Tuning a minibinder against a fish interferon

The target is an interferon alpha-21-like protein from Clupeoidei, possibly just one domain of it: MHSGNLVQFCVVLCAQWLLAEGCRWAQFQLGSKNEESVLLLSKMGGHFPLGCVKEKGARLFPQGVYEKAQGADVAEVALEALGYVRDIFRRDMSEVTSSWNQSELELFINILHRQIEKLKPCVGSQNSNENATLKSYFEKLNAILTEKDLSACAWEIVRDEVHFNLVQLHAFLQTRKTK

The starting design is a 70-residue minibinder: MLVTEEELVEVLQRIEDELRKKILSNPLEYYKDREKYFKAGKILLDKSEKGEAPEEFVKAVTKAVLKAIQ

Here is the predicted structure of the unmutated complex.
């Protein structure tokens, strides 16, 4: 009895079925969940504080980064971008605890986590093509937090930059739907 | 008559509320208008700190920014 090839075939089919389930979620849910993230990020911290306006430098977001990614797989682009966003918000937010709505922050973090977990099977292996421009951008955002000692104004500057990133990602996702 | 910090906050919040209306429907224009918002905020705050932000000046800047972000 030579069942080893049949078992291997079934394992491959089950893995492919699980990947298709994640890609189905990405097709129908990713855009709406990213839209929720955009709105929550804006709502949770309210208006940009007057006391932080003078610390705000020039816009760092790399124009055209998502336009140049139009030929790339949607799940790979979204997974990379959202992973960088999640990593930012793993840092110490104690300086904004009293000014940010904690329930809305929790919802925002939970949406990010869910999106990343649903996208992982769609991408499969870890070895996706990294977008060097996007990676460098998020390194700059992390540097702002470090340079300003995780201050409240540093967090507000980063919140504004991440918000612009998620707005641009939303536009990218919308472009993929209408084509 | 000089504008209080609270009145500056209200002005900036009103401008921010206006540009938020297009955040999903016209992201490129939202992006451009947010830069105008930050420029106006820096000007108003700097003038206020110098005691050079009379109500008429703040209203003129606010009106110009609101017109520019239409």
């Amino acid at each position: 009895m030579h069942s080893g090839n049949l078992v291997q075939f079934c394992v491959v089919l089950c893995a492919q079925w699980l990947l298709a389930e994640g890609c189905r979620w990405a097709q129908f849910q990713l855009g709406s969940k990213n839209e929720e993230s955009v709105l929550l990020l804006s709502k949770m911290g309210g208006h940009f504080p007057l006391g932080c306006v003078k610390e705000k430098g020039a816009r760092l977001f790399p124009q055209g980064v998502y336009e140049k990614a139009q030929g790339a797989d949607v799940a790979e682009v979204a997974l990379e971008a959202l992973g960088y966003v999640r990593d930012i918000f793993r840092r110490d937010m104690s300086e904004v605890t009293s000014s940010w709505n904690q329930s809305e922050l929790e919802l925002f973090i939970n949406i990010l986590h869910r999106q990343i977990e649903k996208l992982k099977p769609c991408v499969g292996s870890q070895n996706s093509n990294e977008n060097a421009t996007l990676k460098s951008y998020f390194e700059k955002l992390n540097a702002i937090l470090t340079e300003k000692d995780l201050s409240a104004c540093a967090w507000e500057i980063v919140r504004d930059e991440v918000h612009f990133n998620l707005v641009q990602l939303h536009a990218f996702l919308q472009t993929r739907k209408t084509k | 008559m000089l504008v209080t910090e609270e009145e500056l906050v209200e002005v900036l919040q009103r401008i921010e509320d206006e540009l938020r209306k297009k955040i999903l429907s016209n992201p490129l224009e939202y992006y451009k208008d947010r830069e105008k918002y930050f420029k106006a905020g820096k000007i108003l705050l700097d003038k206020s700190e110098k005691g050079e932000a009379p109500e008429e000046f703040v209203k003129a800047v606010t009106k110009a920014v609101l017109k520019a972000i239409q």

Two binder helices lie across the site. The first runs from the target's Leu50 past a loop carrying His47 to Leu39. The second covers the target helix bearing Asp160, His163, Phe164 and Val167, then reaches the target's Arg59 and Lys54. Every structure and outcome here is a prediction, with no measured affinity behind it. Each step tests one mutation against the baseline, the best design so far.

The first step changes arginine 20 to lysine. The arginine hydrogen-bonds to the target's Ser42 and Gly46 backbone. Predicted affinity is higher, and Lys20 joins the baseline. Lysine keeps the positive charge but only the Gly46 bond, so the contacts don't explain the gain.

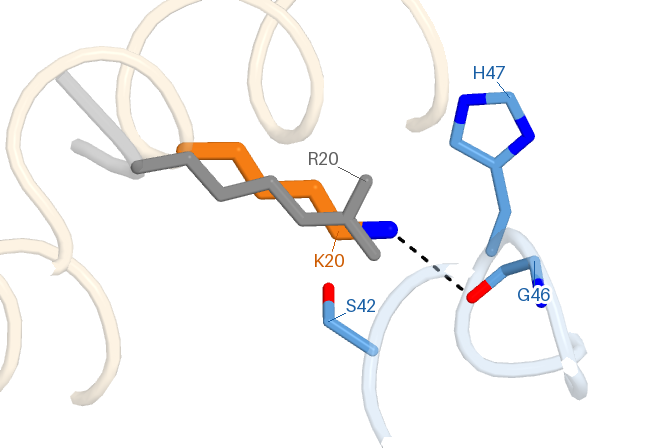
Arginine 20 (gray) to lysine (orange), with the target's Ser42, Gly46 and His47 in blue. Dashes in these pictures mark polar contacts in a single prediction; the text counts only contacts that most of the models share.

Next is aspartate 46 to leucine, on the second helix, where the aspartate now just grazes the target's Lys54. The variant scores far below the baseline and is dropped. Leucine makes equally little contact, and the likely cost is losing a negative charge near that lysine.

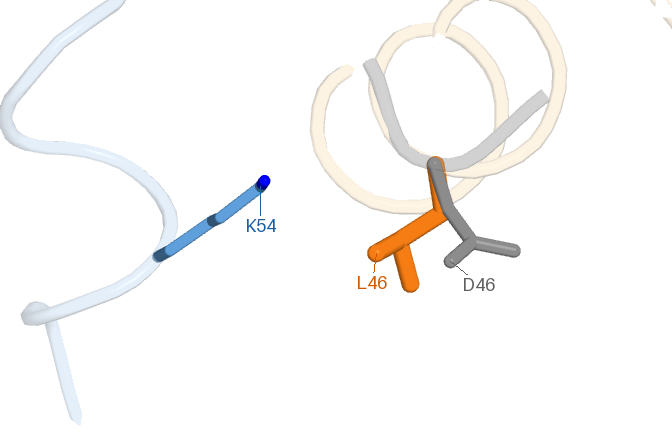
Aspartate 46 to leucine, beside the target's Lys54.

One position back, leucine 45 to asparagine replaces a side chain resting against the target's Leu50 and Lys54. Predicted affinity is much lower, so leucine stays. The variant cannot be placed reliably on the target, perhaps because a small polar amide is a poor partner for these hydrocarbon surfaces.

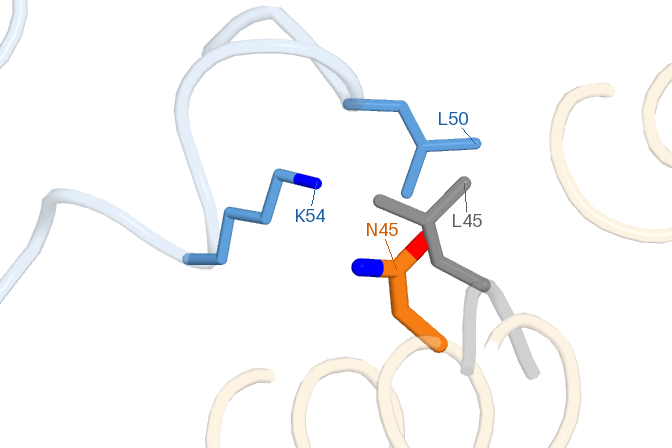
Leucine 45 to asparagine, with the target's Leu50 and Lys54.

Early in the first helix, glutamate 5 to phenylalanine alters a residue that only brushes the target's Leu50. The result scores about level with the baseline and is not kept. The ring settles on Leu50 and the binder's Asp46 forms a salt bridge with the target's Lys54, but added contacts need not add predicted affinity.

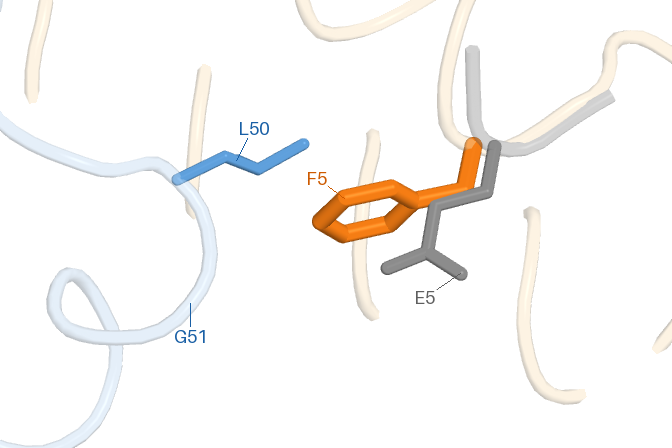
Glutamate 5 to phenylalanine, near the target's Leu50 and Gly51.

Leucine 45 to tyrosine revisits the contact with the target's Leu50 and Lys54. This design is predicted to bind far more weakly and is set aside. Tyrosine reaches both partners and the binder's Leu8 now meets Leu50, but Lys20 loses its bond to the target's Gly46. The bulkier ring may be nudging the binder out of position.

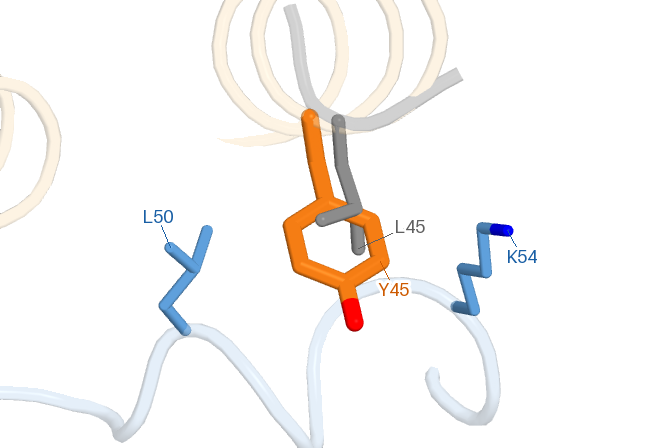
Leucine 45 to tyrosine, with the target's Leu50 and Lys54.

Glutamine 13 to asparagine shortens a first-helix side chain that lies against the target's His47. It scores above the baseline and is carried forward. Asn13 still touches His47, while farther along, Ile23 meets the target's Val167 and Tyr30 hydrogen-bonds to the target's His163. The shorter amide may let the binder seat itself better.

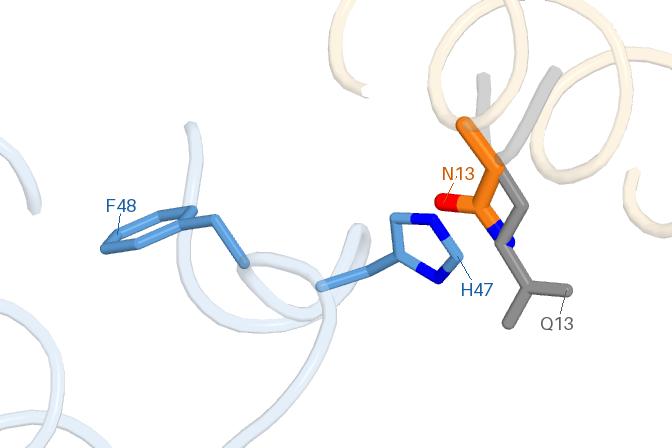
Glutamine 13 to asparagine, by the target's His47 and Phe48.

On the second helix, tyrosine 31 to leucine removes a ring that leans on the target's Arg59 and Phe164. The variant is predicted to bind more tightly and becomes the baseline. Leucine nestles among the target's Phe164, Val167 and Gln168, a largely nonpolar patch that probably suits a compact hydrophobic residue.

Other contacts shift too. The binder's Leu8 reaches the target's Leu50, and its Pro27 and Leu24 backbone engage the target's His170. Meanwhile Lys20 gives up its bond to the target's Gly46, and Ile23 leaves the target's Val38 and His163.

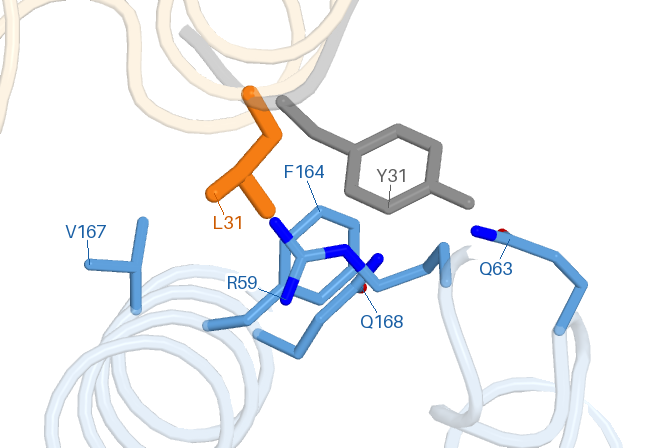
Tyrosine 31 to leucine, among the target's Arg59, Gln63, Phe164, Val167 and Gln168.

Then comes leucine 24 to phenylalanine, at the end of the first helix. The leucine touches the target's Glu35, Leu39 and His170. Predicted affinity is essentially unchanged, and the baseline stands. The ring keeps those partners and adds the target's Val38, while Ile23 gains the target's Val167 and Leu45 loses the target's Val53. These changes may cancel out.

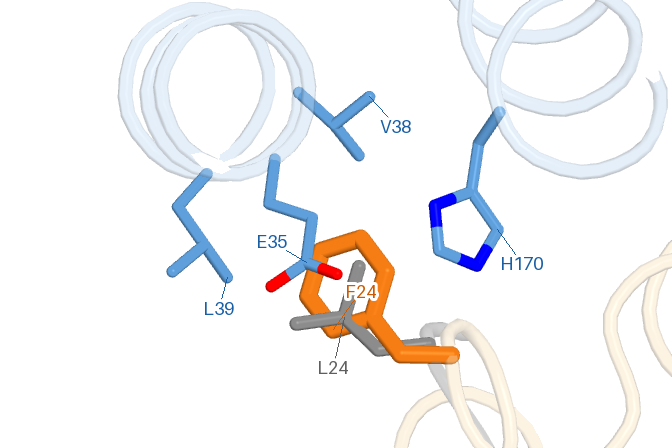
Leucine 24 to phenylalanine, with the target's Glu35, Val38, Leu39 and His170.

Leucine 31 to phenylalanine puts a ring back where leucine meets the target's Phe164, Val167 and Gln168. It scores far below the baseline, so Leu31 remains. Phenylalanine trades Gln168 for the target's His163, and the binder's Leu24 and Pro27 both lose hold of the target's His170. Since tyrosine also trails leucine, an aromatic ring here is probably too bulky for the neighboring residues to sit close.

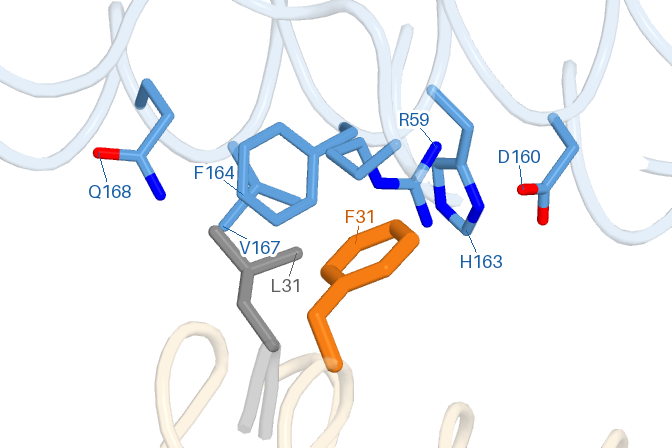
Leucine 31 to phenylalanine, near target residues including His163, Phe164, Val167 and Gln168.

Leucine 24 to tryptophan enlarges the residue lying on the target's Glu35, Leu39 and His170. The design is predicted to bind about as tightly as before and is not adopted. Its contacts resemble those of Phe24, minus the backbone hydrogen bond to His170. This spot seems to have room for bulk without rewarding it.

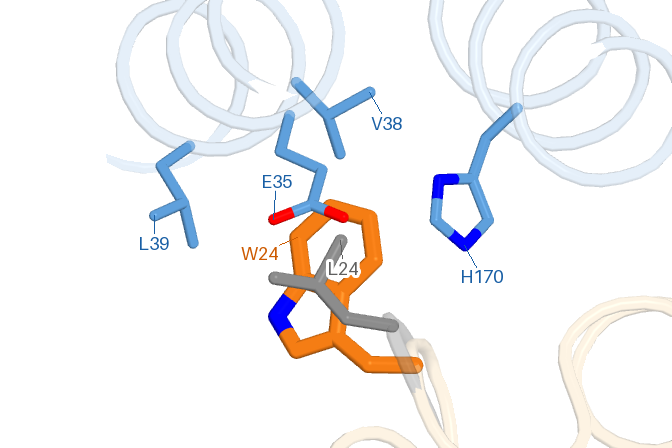
Leucine 24 to tryptophan, with the target's Glu35, Val38, Leu39 and His170.

Lysine 47 to glutamate reverses a second-helix charge that has no consistent contact with the target. Predicted affinity is lower, and lysine is retained. Glutamate finds no partner either, so the interface offers no explanation, though the charge balance within the binder may matter.

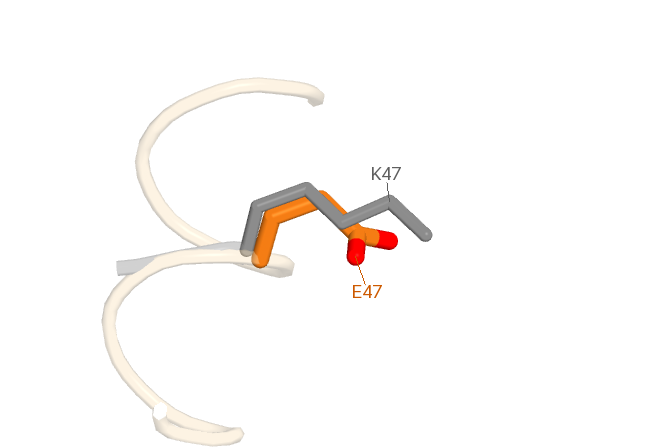
Lysine 47 to glutamate, with no target residue near enough to draw.

Glutamate 35 to glycine removes a second-helix side chain that lies against the target's Phe164 and forms a salt bridge with its Arg59. The variant scores far below the baseline and is discarded. No trustworthy bound arrangement emerges. Losing the charge pair is a plausible cause, as is glycine's tendency to loosen helices.

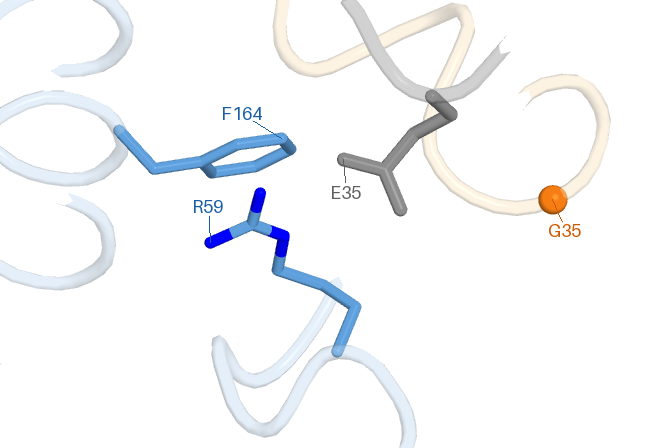
Glutamate 35 to glycine, overlaid on the baseline's pose, with the target's Arg59 and Phe164.

Isoleucine 23 to leucine reshapes a first-helix residue now touching the target's Leu39. Predicted affinity holds about steady, and Ile23 stays. Leucine contacts the target's Val38 and Val167 instead, while Leu45 slips off the target's Val53. One nonpolar arrangement appears to serve as well as the other.

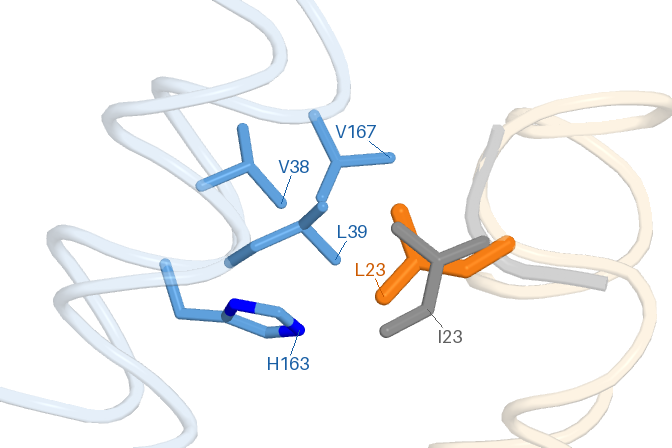
Isoleucine 23 to leucine, among the target's Val38, Leu39, His163 and Val167.

On the same helix, leucine 12 to methionine swaps a residue that by now only skims the target's Leu50. The two designs score about the same, so the baseline is unchanged. Methionine is just as marginal, and the binder's Leu8 comes away from Leu50, suggesting that neither contact is central.

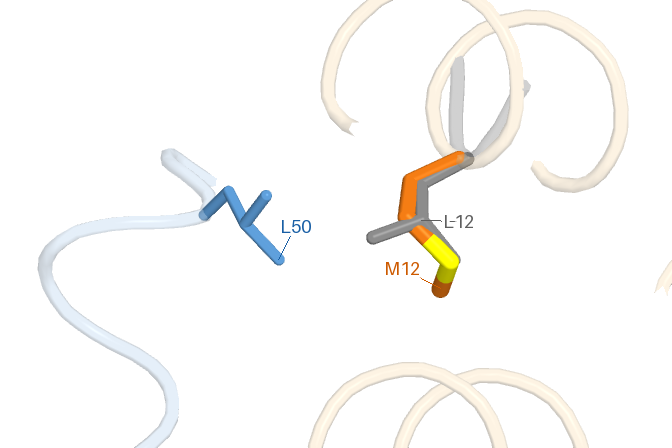
Leucine 12 to methionine, near the target's Leu50.

Arginine 34 to leucine alters a second-helix residue with mixed surroundings: it forms a salt bridge with the target's Asp160 and touches its His163, but sits near its positively charged Arg59. The variant is predicted to bind much more weakly and is rejected. Its position on the target is uncertain. The salt bridge is probably worth more than any relief from repulsion.

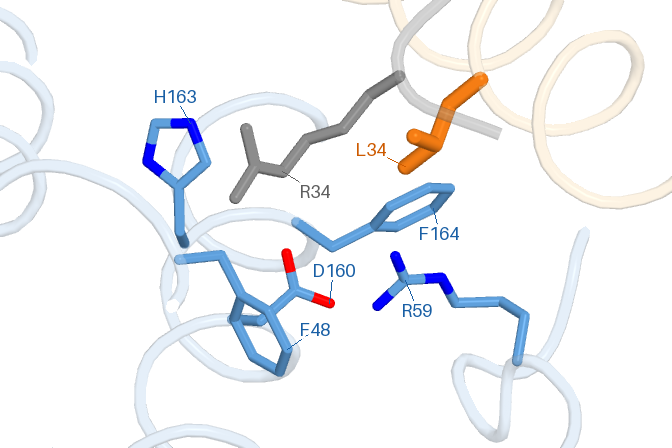
Arginine 34 to leucine, overlaid on the baseline's pose, with target residues including Arg59, Asp160 and His163.

Lysine 42 to arginine changes a second-helix residue that rests on the target's Val53 and hydrogen-bonds to its Lys56 backbone. The variant scores on a par with the baseline, which keeps lysine. Arginine holds Val53 and bonds to the target's Gly57 backbone instead, with its charge close to Lys56, while Leu8 leaves the target's Leu50. Either long hydrogen-bond donor seems to suit this loop.

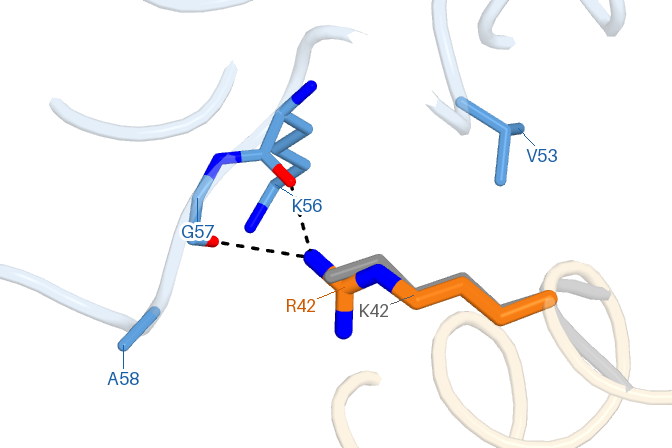
Lysine 42 to arginine, with the target's Val53, Lys56, Gly57 and Ala58.

The best design overall combines arginine 20 to lysine, glutamine 13 to asparagine and tyrosine 31 to leucine: MLVTEEELVEVLNRIEDELKKKILSNPLEYLKDREKYFKAGKILLDKSEKGEAPEEFVKAVTKAVLKAIQ

It scores far above the starting design, and its interface is modelled with confidence.

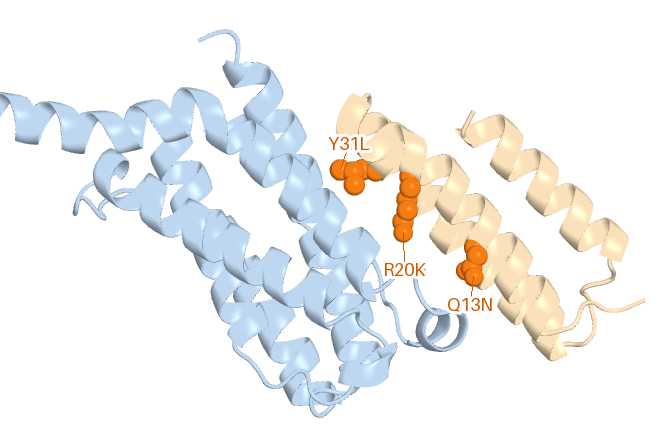
The final complex, with the target in pale blue, the binder in pale orange and the mutated side chains as orange spheres.

For this target, the predictions favor compact hydrophobic contacts flanked by matched charges. On the second helix, that means Leu31 on the target's Phe164 and Val167, and Leu45 on the target's Leu50, Val53 and Lys54. Arg34 pairs with the target's Asp160 and Glu35 with its Arg59, while Asp46 is preferred over leucine near its Lys54. The binder's Tyr30, Phe38 and Glu49 also line the interface, though no step tests them.

On the first helix, the predictions favor a short amide at position 13 against the target's His47, and lysine at 20, which ends up bonded to the target's Ser42. The binder's untested Glu16 and Asp17 hydrogen-bond to the His47 loop. Binder positions 5, 12, 23, 24 and 42 accept the substitutes tried without benefit. The predictions argue against aromatic rings at 31, asparagine or tyrosine at 45, removing the charges at 34, 35 or 46, and reversing the charge at 47.